The target was lysozyme 2 from Crassostrea virginica.

Target sequence: SISDQCLRCICEVESGCRAIGCHWDVYSNSCGYFQIKQGYWTDCGSPGHSMESCADNYNCASGCVRSYMDHYIKYNGCADTCESYARMHNGGPNGCKSSHHHATDNYWRLVQAKGCS

Starting nanobody, numbered sequentially along the chain: QVQLQESGGGLVQPGGSLRLSCAASGFTFSSHNMYWVRQAPEKGLEWVSTIFFDGKKIYYKDSVKGRFTVSRDNAKNTLYLQMNSLKPEDAAQYYCAKYEYIYDEYSGRRAEIMYRGQGTQVTVSS

Computed backbone of the complex, before any changes:
Amino acid sequence: SISDQCLRCICEVESGCRAIGCHWDVYSNSCGYFQIKQGYWTDCGSPGHSMESCADNYNCASGCVRSYMDHYIKYNGCADTCESYARMHNGGPNGCKSSHHHATDNYWRLVQAKGCS
Amino acid sequence: QVQLQESGGGLVQPGGSLRLSCAASGFTFSSHNMYWVRQAPEKGLEWVSTIFFDGKKIYYKDSVKGRFTVSRDNAKNTLYLQMNSLKPEDAAQYYCAKYEYIYDEYSGRRAEIMYRGQGTQVTVSS
């Protein structure tokens, strides 16, 4: 499962680990600590009162990220590492696969720069 | 190309039941999570239910739990929503949906696109 340290690194990349509300980001809004989108939120079990309020509450948002990652890691064949989880956060359920690395490499390097490996 | 076709809507009295269907084509249905969303007049889209690709995880909006049941038939590429004990607040255009994730090379950010059908109208009146 994704570690607390890895969550902090992703959180720092996405929002500076702050409740920053929603911002238009390529075809839809991305919200909160982890800049999650509507489909992501529905995949994690739609916790909280709304996607917007959940995303701006750290406990709700981080729980959503954990649920999303736990669901997909057992099916995508990727290693249980922060690299895999970072690539999945940026590139979707299969973003950690080698065929998708070209699309998720820059994001992973940003997460690494926050102190994760 | 992704095609989703909803059917089964209609007019019912409060407490009544309807069964919605969604025929899917143009993608590998059994590999994708599917969703029901709805839209009442002058309101935004509201998520109703999620069912995972293999049918083993199912989530519902709290206000429909115990009344609505989502299911899927992967052999027939069909998604269903059984709606019981319907209430006036359930009246809406109902859509089945799927999400596609794409990488936007210009921004370096992921994009999430919802595909949905034309919808089917559910009306609840006394």
């Amino acid at each position: 499962s994704i570690s607390d340290q890895c969550l902090r690194c992703i959180c720092e990349v996405e929002s500076g680990c702050r409740a920053i509300g929603c911002h238009w980001d390529v075809y839809s809004n991305s919200c909160g600590y982890f800049q999650i989108k509507q489909g992501y939120w529905t995949d994690c079990g739609s916790p909280g009162h709304s996607m917007e309020s959940c995303a701006d509450n750290y406990n709700c948002a981080s729980g959503c990220v954990r649920s999303y990652m736990d669901h997909y890691i057992k099916y995508n064949g990727c290693a249980d590492t922060c690299e895999s989880y970072a690539r999945m956060h940026n590139g979707g359920p299969n973003g950690c696969k080698s065929s998708h690395h070209h699309a998720t490499d820059n994001y992973w390097r940003l997460v690494q720069a926050k102190g994760c490996s | 190309q992704v095609q989703l076709q909803e059917s089964g809507g209609g007019l019912v009295q409060p407490g009544g039941s309807l069964r919605l269907s969604c025929a899917a084509s143009g993608f590998t249905f059994s590999s994708h999570n599917m969703y029901w969303v709805r839209q009442a007049p002058e309101k935004g889209l509201e998520w109703v239910s999620t069912i995972f690709f293999d049918g083993k995880k199912i989530y519902y909006k709290d206000s429909v739990k115990g009344r609505f049941t989502v299911s899927r038939d992967n052999a027939k590429n069909t998604l269903y929503l059984q709606m019981n004990s319907l209430k006036p607040e359930d009246a809406a255009q109902y859509y089945c949906a799927k999400y596609e994730y794409i990488y936007d090379e210009y921004s370096g950010r992921r994009a999430e696109i919802m595909y949905r059908g034309q919808g089917t109208q559910v009306t609840v009146s006394s």

All structures and effects on binding were computed predictions, not measurements.

In trial 1, K57N ranked better than the starting design and became the baseline. Both lysine and asparagine at this CDR2 position only grazed target H71. The change shortened the side chain and removed a positive charge, but the contacts did not explain the gain.

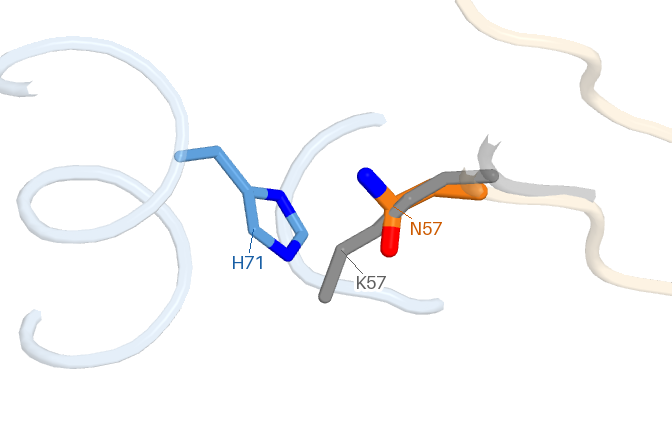
K57N beside target H71, with the old side chain in gray, the new one in orange and the target in blue. Throughout, dashed lines are the polar contacts of just the one model drawn; only those that persist from model to model count as bonds in the text.

Y101K, in trial 2, left the ranking about the same and was not kept. In CDR3, Y101 had hydrogen-bonded to target D43 and rested against target P93, whereas lysine lay against target G92. Elsewhere, binder E105 gained a hydrogen bond to target H102 and binder R109 lost its salt bridge to target E14, so gains and losses may have balanced.

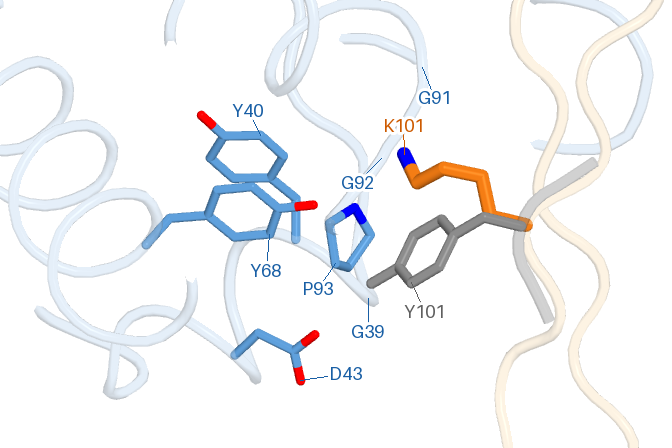
Y101K with nearby target residues, including D43, G92 and P93.

Trial 3 introduced Y101R, which was predicted to bind more tightly and was carried forward. Arginine replaced the tyrosine's contacts with a salt bridge to target D43 and a hydrogen bond to the backbone of target G39. Binder R110 also gained a hydrogen bond to target N90. Since lysine had not helped, the reach and multiple hydrogen-bond donors of arginine probably mattered more than positive charge alone.

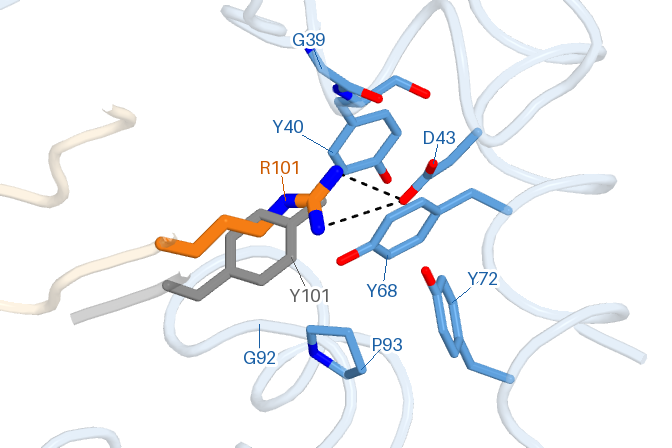
Y101R with surrounding target residues, including G39, D43 and P93.

N33H+Y99S+R109N+A111Y ranked far worse in trial 4 and was discarded. In the baseline, N33 in CDR1 hydrogen-bonded to target D43 and Y72. In CDR3, Y99 covered target Q38 and G39, R109 touched target V26, and A111 sat against target V26 and Y27. The variant could not be placed reliably on the target, so its contacts were unknown. Disrupted hydrogen bonds or crowding by the new tyrosine were plausible causes, but no single change could be blamed.

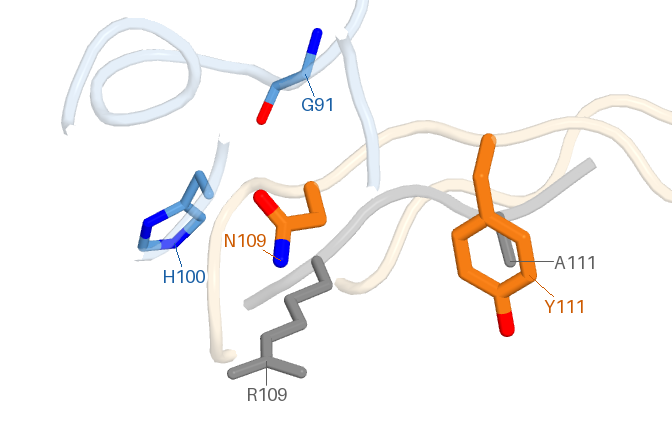
R109N+A111Y near target G91 and H100, with the old binder superimposed on the new pose.

Trial 5, A111G, was expected to have little effect on affinity, and the baseline stood. Removing the methyl group at this CDR3 position exchanged packing against target V26 and Y27 for marginal contact with target V26 and K37. Binder R101 lost its bonds to target G39 and D43 but gained one to target Y68, while binder N57 hydrogen-bonded to target Y75. The arginine's salt bridge therefore appeared replaceable.

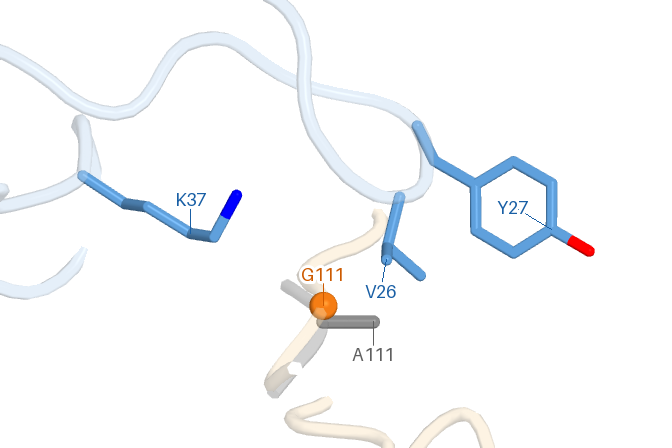
A111G beside target V26, Y27 and K37.

With E105T in trial 6, the design ranked level with the baseline, which was retained. The CDR3 glutamate had hydrogen-bonded to target H102 and touched target A103. The shorter, neutral threonine rested against both without that bond, suggesting that neither the charge nor the bond was essential.

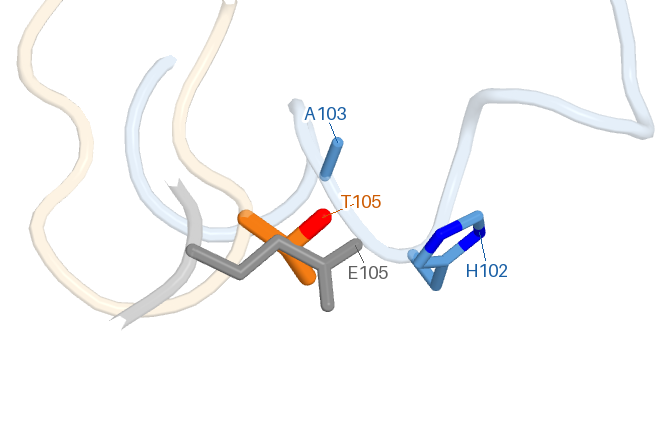
E105T beside target H102 and A103.

Trial 7 combined Y59L+Y99Q+Y103S+E105V, which was predicted to bind far more weakly and was dropped. Y59 in CDR2 had contacted target G45 and hydrogen-bonded to target H71. In CDR3, Y99 had covered target Q38 and G39, while Y103 and E105 had engaged the patch formed by target N90, H102 and A103. No dependable binding arrangement emerged for the variant. Removing three aromatic rings may have cost too much packing surface, although their separate contributions were not resolved.

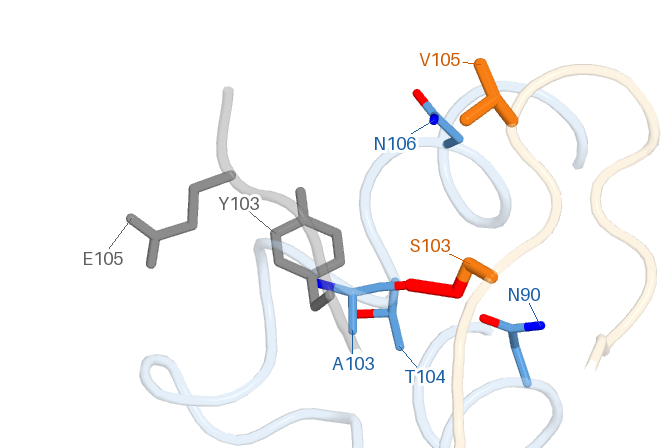
Y103S+E105V near target N90, A103, T104 and N106, with the old binder overlaid on the new pose.

In trial 8, N57K+Y103F+R110Y+A111G was expected to enhance affinity and became the baseline. R110 in CDR3 had formed a salt bridge to target E14 and hydrogen bonds to target N90 and the backbone of target Q35. Tyrosine instead lay across target N90, G91, A103 and T104, a patch of small, uncharged residues that could suit a flat ring. Binder F103 stayed against target A103 but lost the tyrosine's bond to that residue's backbone and its contact with target N90. The restored K57 leaned on target H71, G111 made only faint contacts, and binder R101 moved from target G39 and D43 toward G91.

The new packing by Y110 was a plausible source of the gain, since A111G alone had been neutral and N57K reversed an earlier improvement. However, neither R110Y nor Y103F was tested alone, so the credit belonged to the combination.

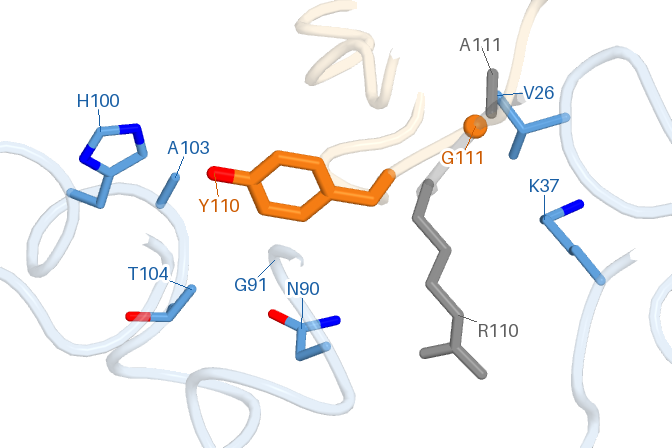
R110Y+A111G with target residues including V26, N90, G91, A103 and T104.

F52R+K57S+R109Y+Y110E, in trial 9, ranked far worse and was rejected. In the baseline's CDR2, F52 had nestled against target D43, H71 and Y72, with K57 also on target H71. In CDR3, R109 had paired with target D25 and Y110 had covered the patch around target N90. The variant's placement was too uncertain to assign new contacts. Replacing two packed rings with charged side chains may have weakened both loops' hold at once.

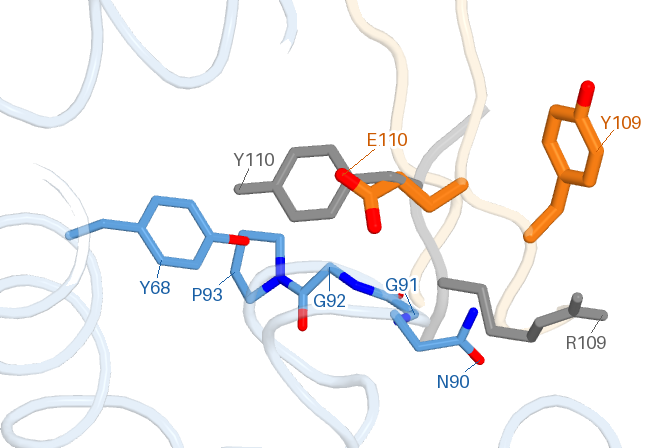
R109Y+Y110E near target Y68, N90, G91, G92 and P93, with the old binder superimposed on the new pose.

Trial 10 tested S31K+K57I+R101Y+F103Y, which left predicted binding essentially unchanged and was not adopted. Position 31 in CDR1 had no persistent target contact with either side chain. Binder I57 preserved the packing against target H71, as did binder Y103 against target A103. Where R101 had touched target G91 and G92, tyrosine touched target G92 and P93 and hydrogen-bonded to target Y68. Arginine's earlier advantage may thus have depended on the surrounding loop, or the other changes may have offset its loss.

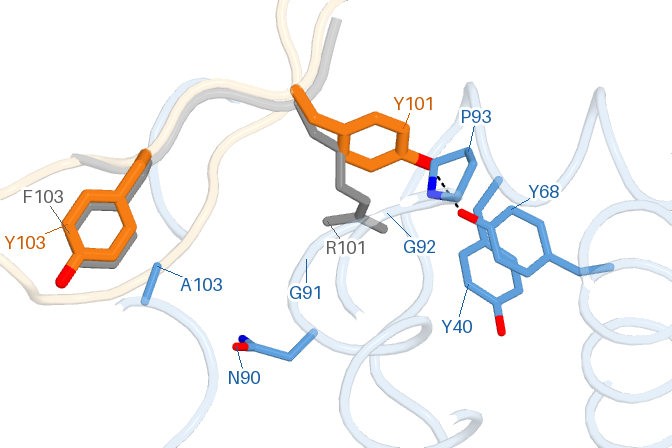
R101Y+F103Y with target residues including Y68, G91, G92, P93 and A103.

F52R alone, in trial 11, was expected to reduce affinity greatly and was not kept. The phenylalanine's packing against target D43, H71 and Y72 gave way to a glancing contact with H71, and binder K57 lost its own packing on that histidine. Arginine formed no salt bridge with target D43, so this site seemed to need a nonpolar ring more than a complementary charge. This change could have been enough to explain the result of trial 9, although that did not clear the other changes made there.

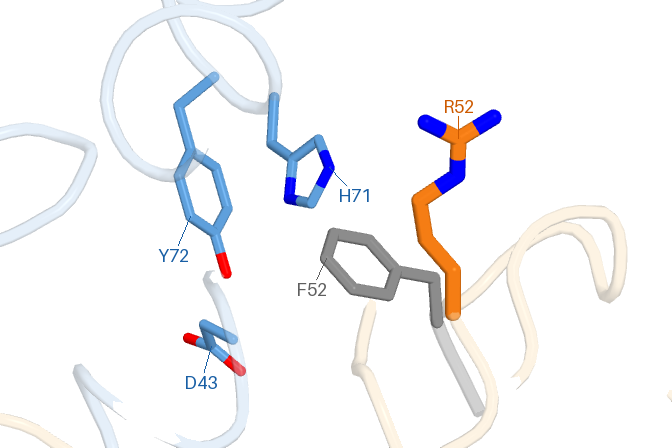
F52R beside target D43, H71 and Y72.

In trial 12, Y106E ranked about the same, leaving the baseline in place. Neither side chain at this CDR3 position made lasting contact with the target, which probably explained the tolerance for such different chemistry. A new hydrogen bond from binder D104 to target Y27 brought no evident benefit.

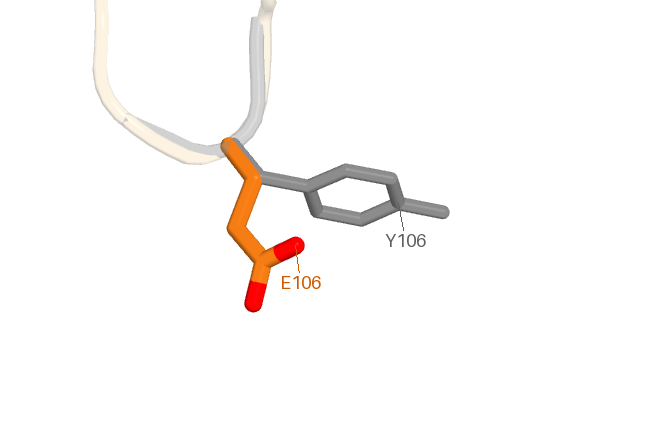
Y106E, with no target residue near enough to be shown.

Predicted affinity held steady with E112Y in trial 13, and the change was set aside. The CDR3 glutamate had rested on target K37 and hydrogen-bonded to the backbone of target Q38 and G39. Tyrosine lay against target K37, G39 and Y40, with its own backbone bonded to target S28. These gains may have been offset by the lost glutamate bonds and by reduced packing of binder F52, F53 and R101.

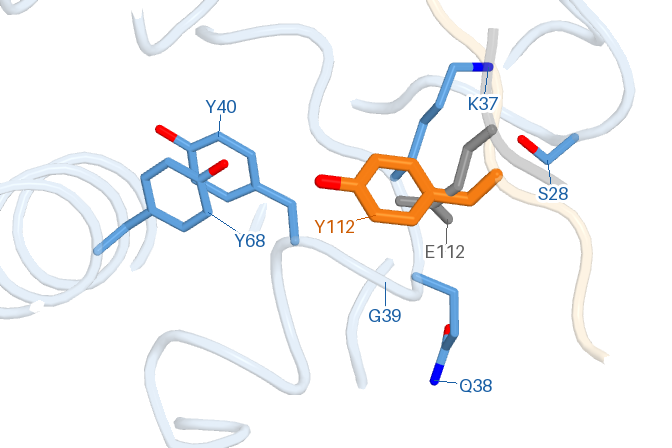
E112Y with target residues including S28, K37, Q38, G39 and Y40.

Trial 14 introduced S107L, which ranked slightly better and was kept. Serine at this CDR3 position had only brushed target V26, whereas the larger, nonpolar leucine packed against it. Binder D104 shifted from target V26 to a hydrogen bond with target Y27, and binder F52 lost contact with target Y72. A modest increase in hydrophobic contact was consistent with the small gain.

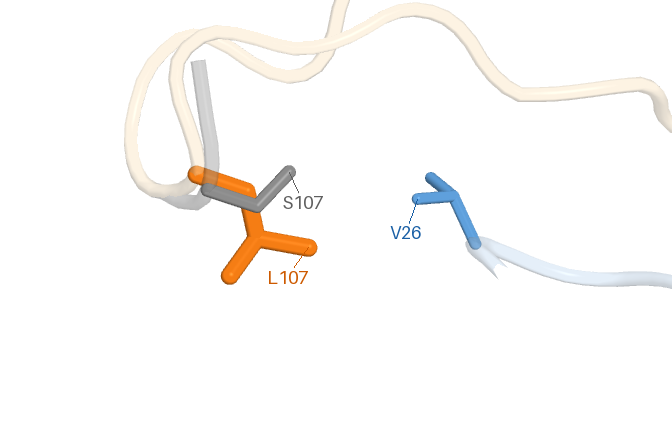
S107L beside target V26.

The design from trial 14 was the best overall. It carried Y101R+Y103F+S107L+R110Y+A111G, all in CDR3, with position 57 back at its original lysine. It ranked far better than the starting nanobody, and its interface was modelled with confidence.

Final sequence: QVQLQESGGGLVQPGGSLRLSCAASGFTFSSHNMYWVRQAPEKGLEWVSTIFFDGKKIYYKDSVKGRFTVSRDNAKNTLYLQMNSLKPEDAAQYYCAKYERIFDEYLGRYGEIMYRGQGTQVTVSS

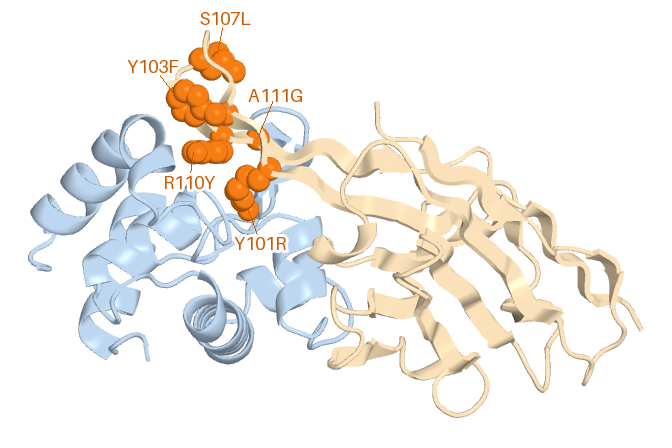
The whole final complex, with the target in pale blue, the binder in pale orange and the side chains that differ from the start as orange spheres.

Overall, the predictions favored aromatic packing supported by polar contacts. The clearest requirement was the ring of binder F52 against target D43 and H71. In CDR3, they favored arginine over lysine at 101 and, slightly, a hydrophobic leucine at 107 against target V26. Y110 and F103 were favored as part of a combination, together covering target N90, G91, A103 and T104. The best design also kept hydrogen bonds from N33 and Y35 to target D43, the rings of W47, F53, Y59 and Y99 against target T42, Y75, G45 and G39 respectively, and a salt bridge from R109 to target D25, although none was tested individually. Binder positions 105, 106, 111 and 112 each tolerated the single change tried there. The predictions argued against arginine at 52 and against combinations that replaced packed interface rings with small or charged side chains.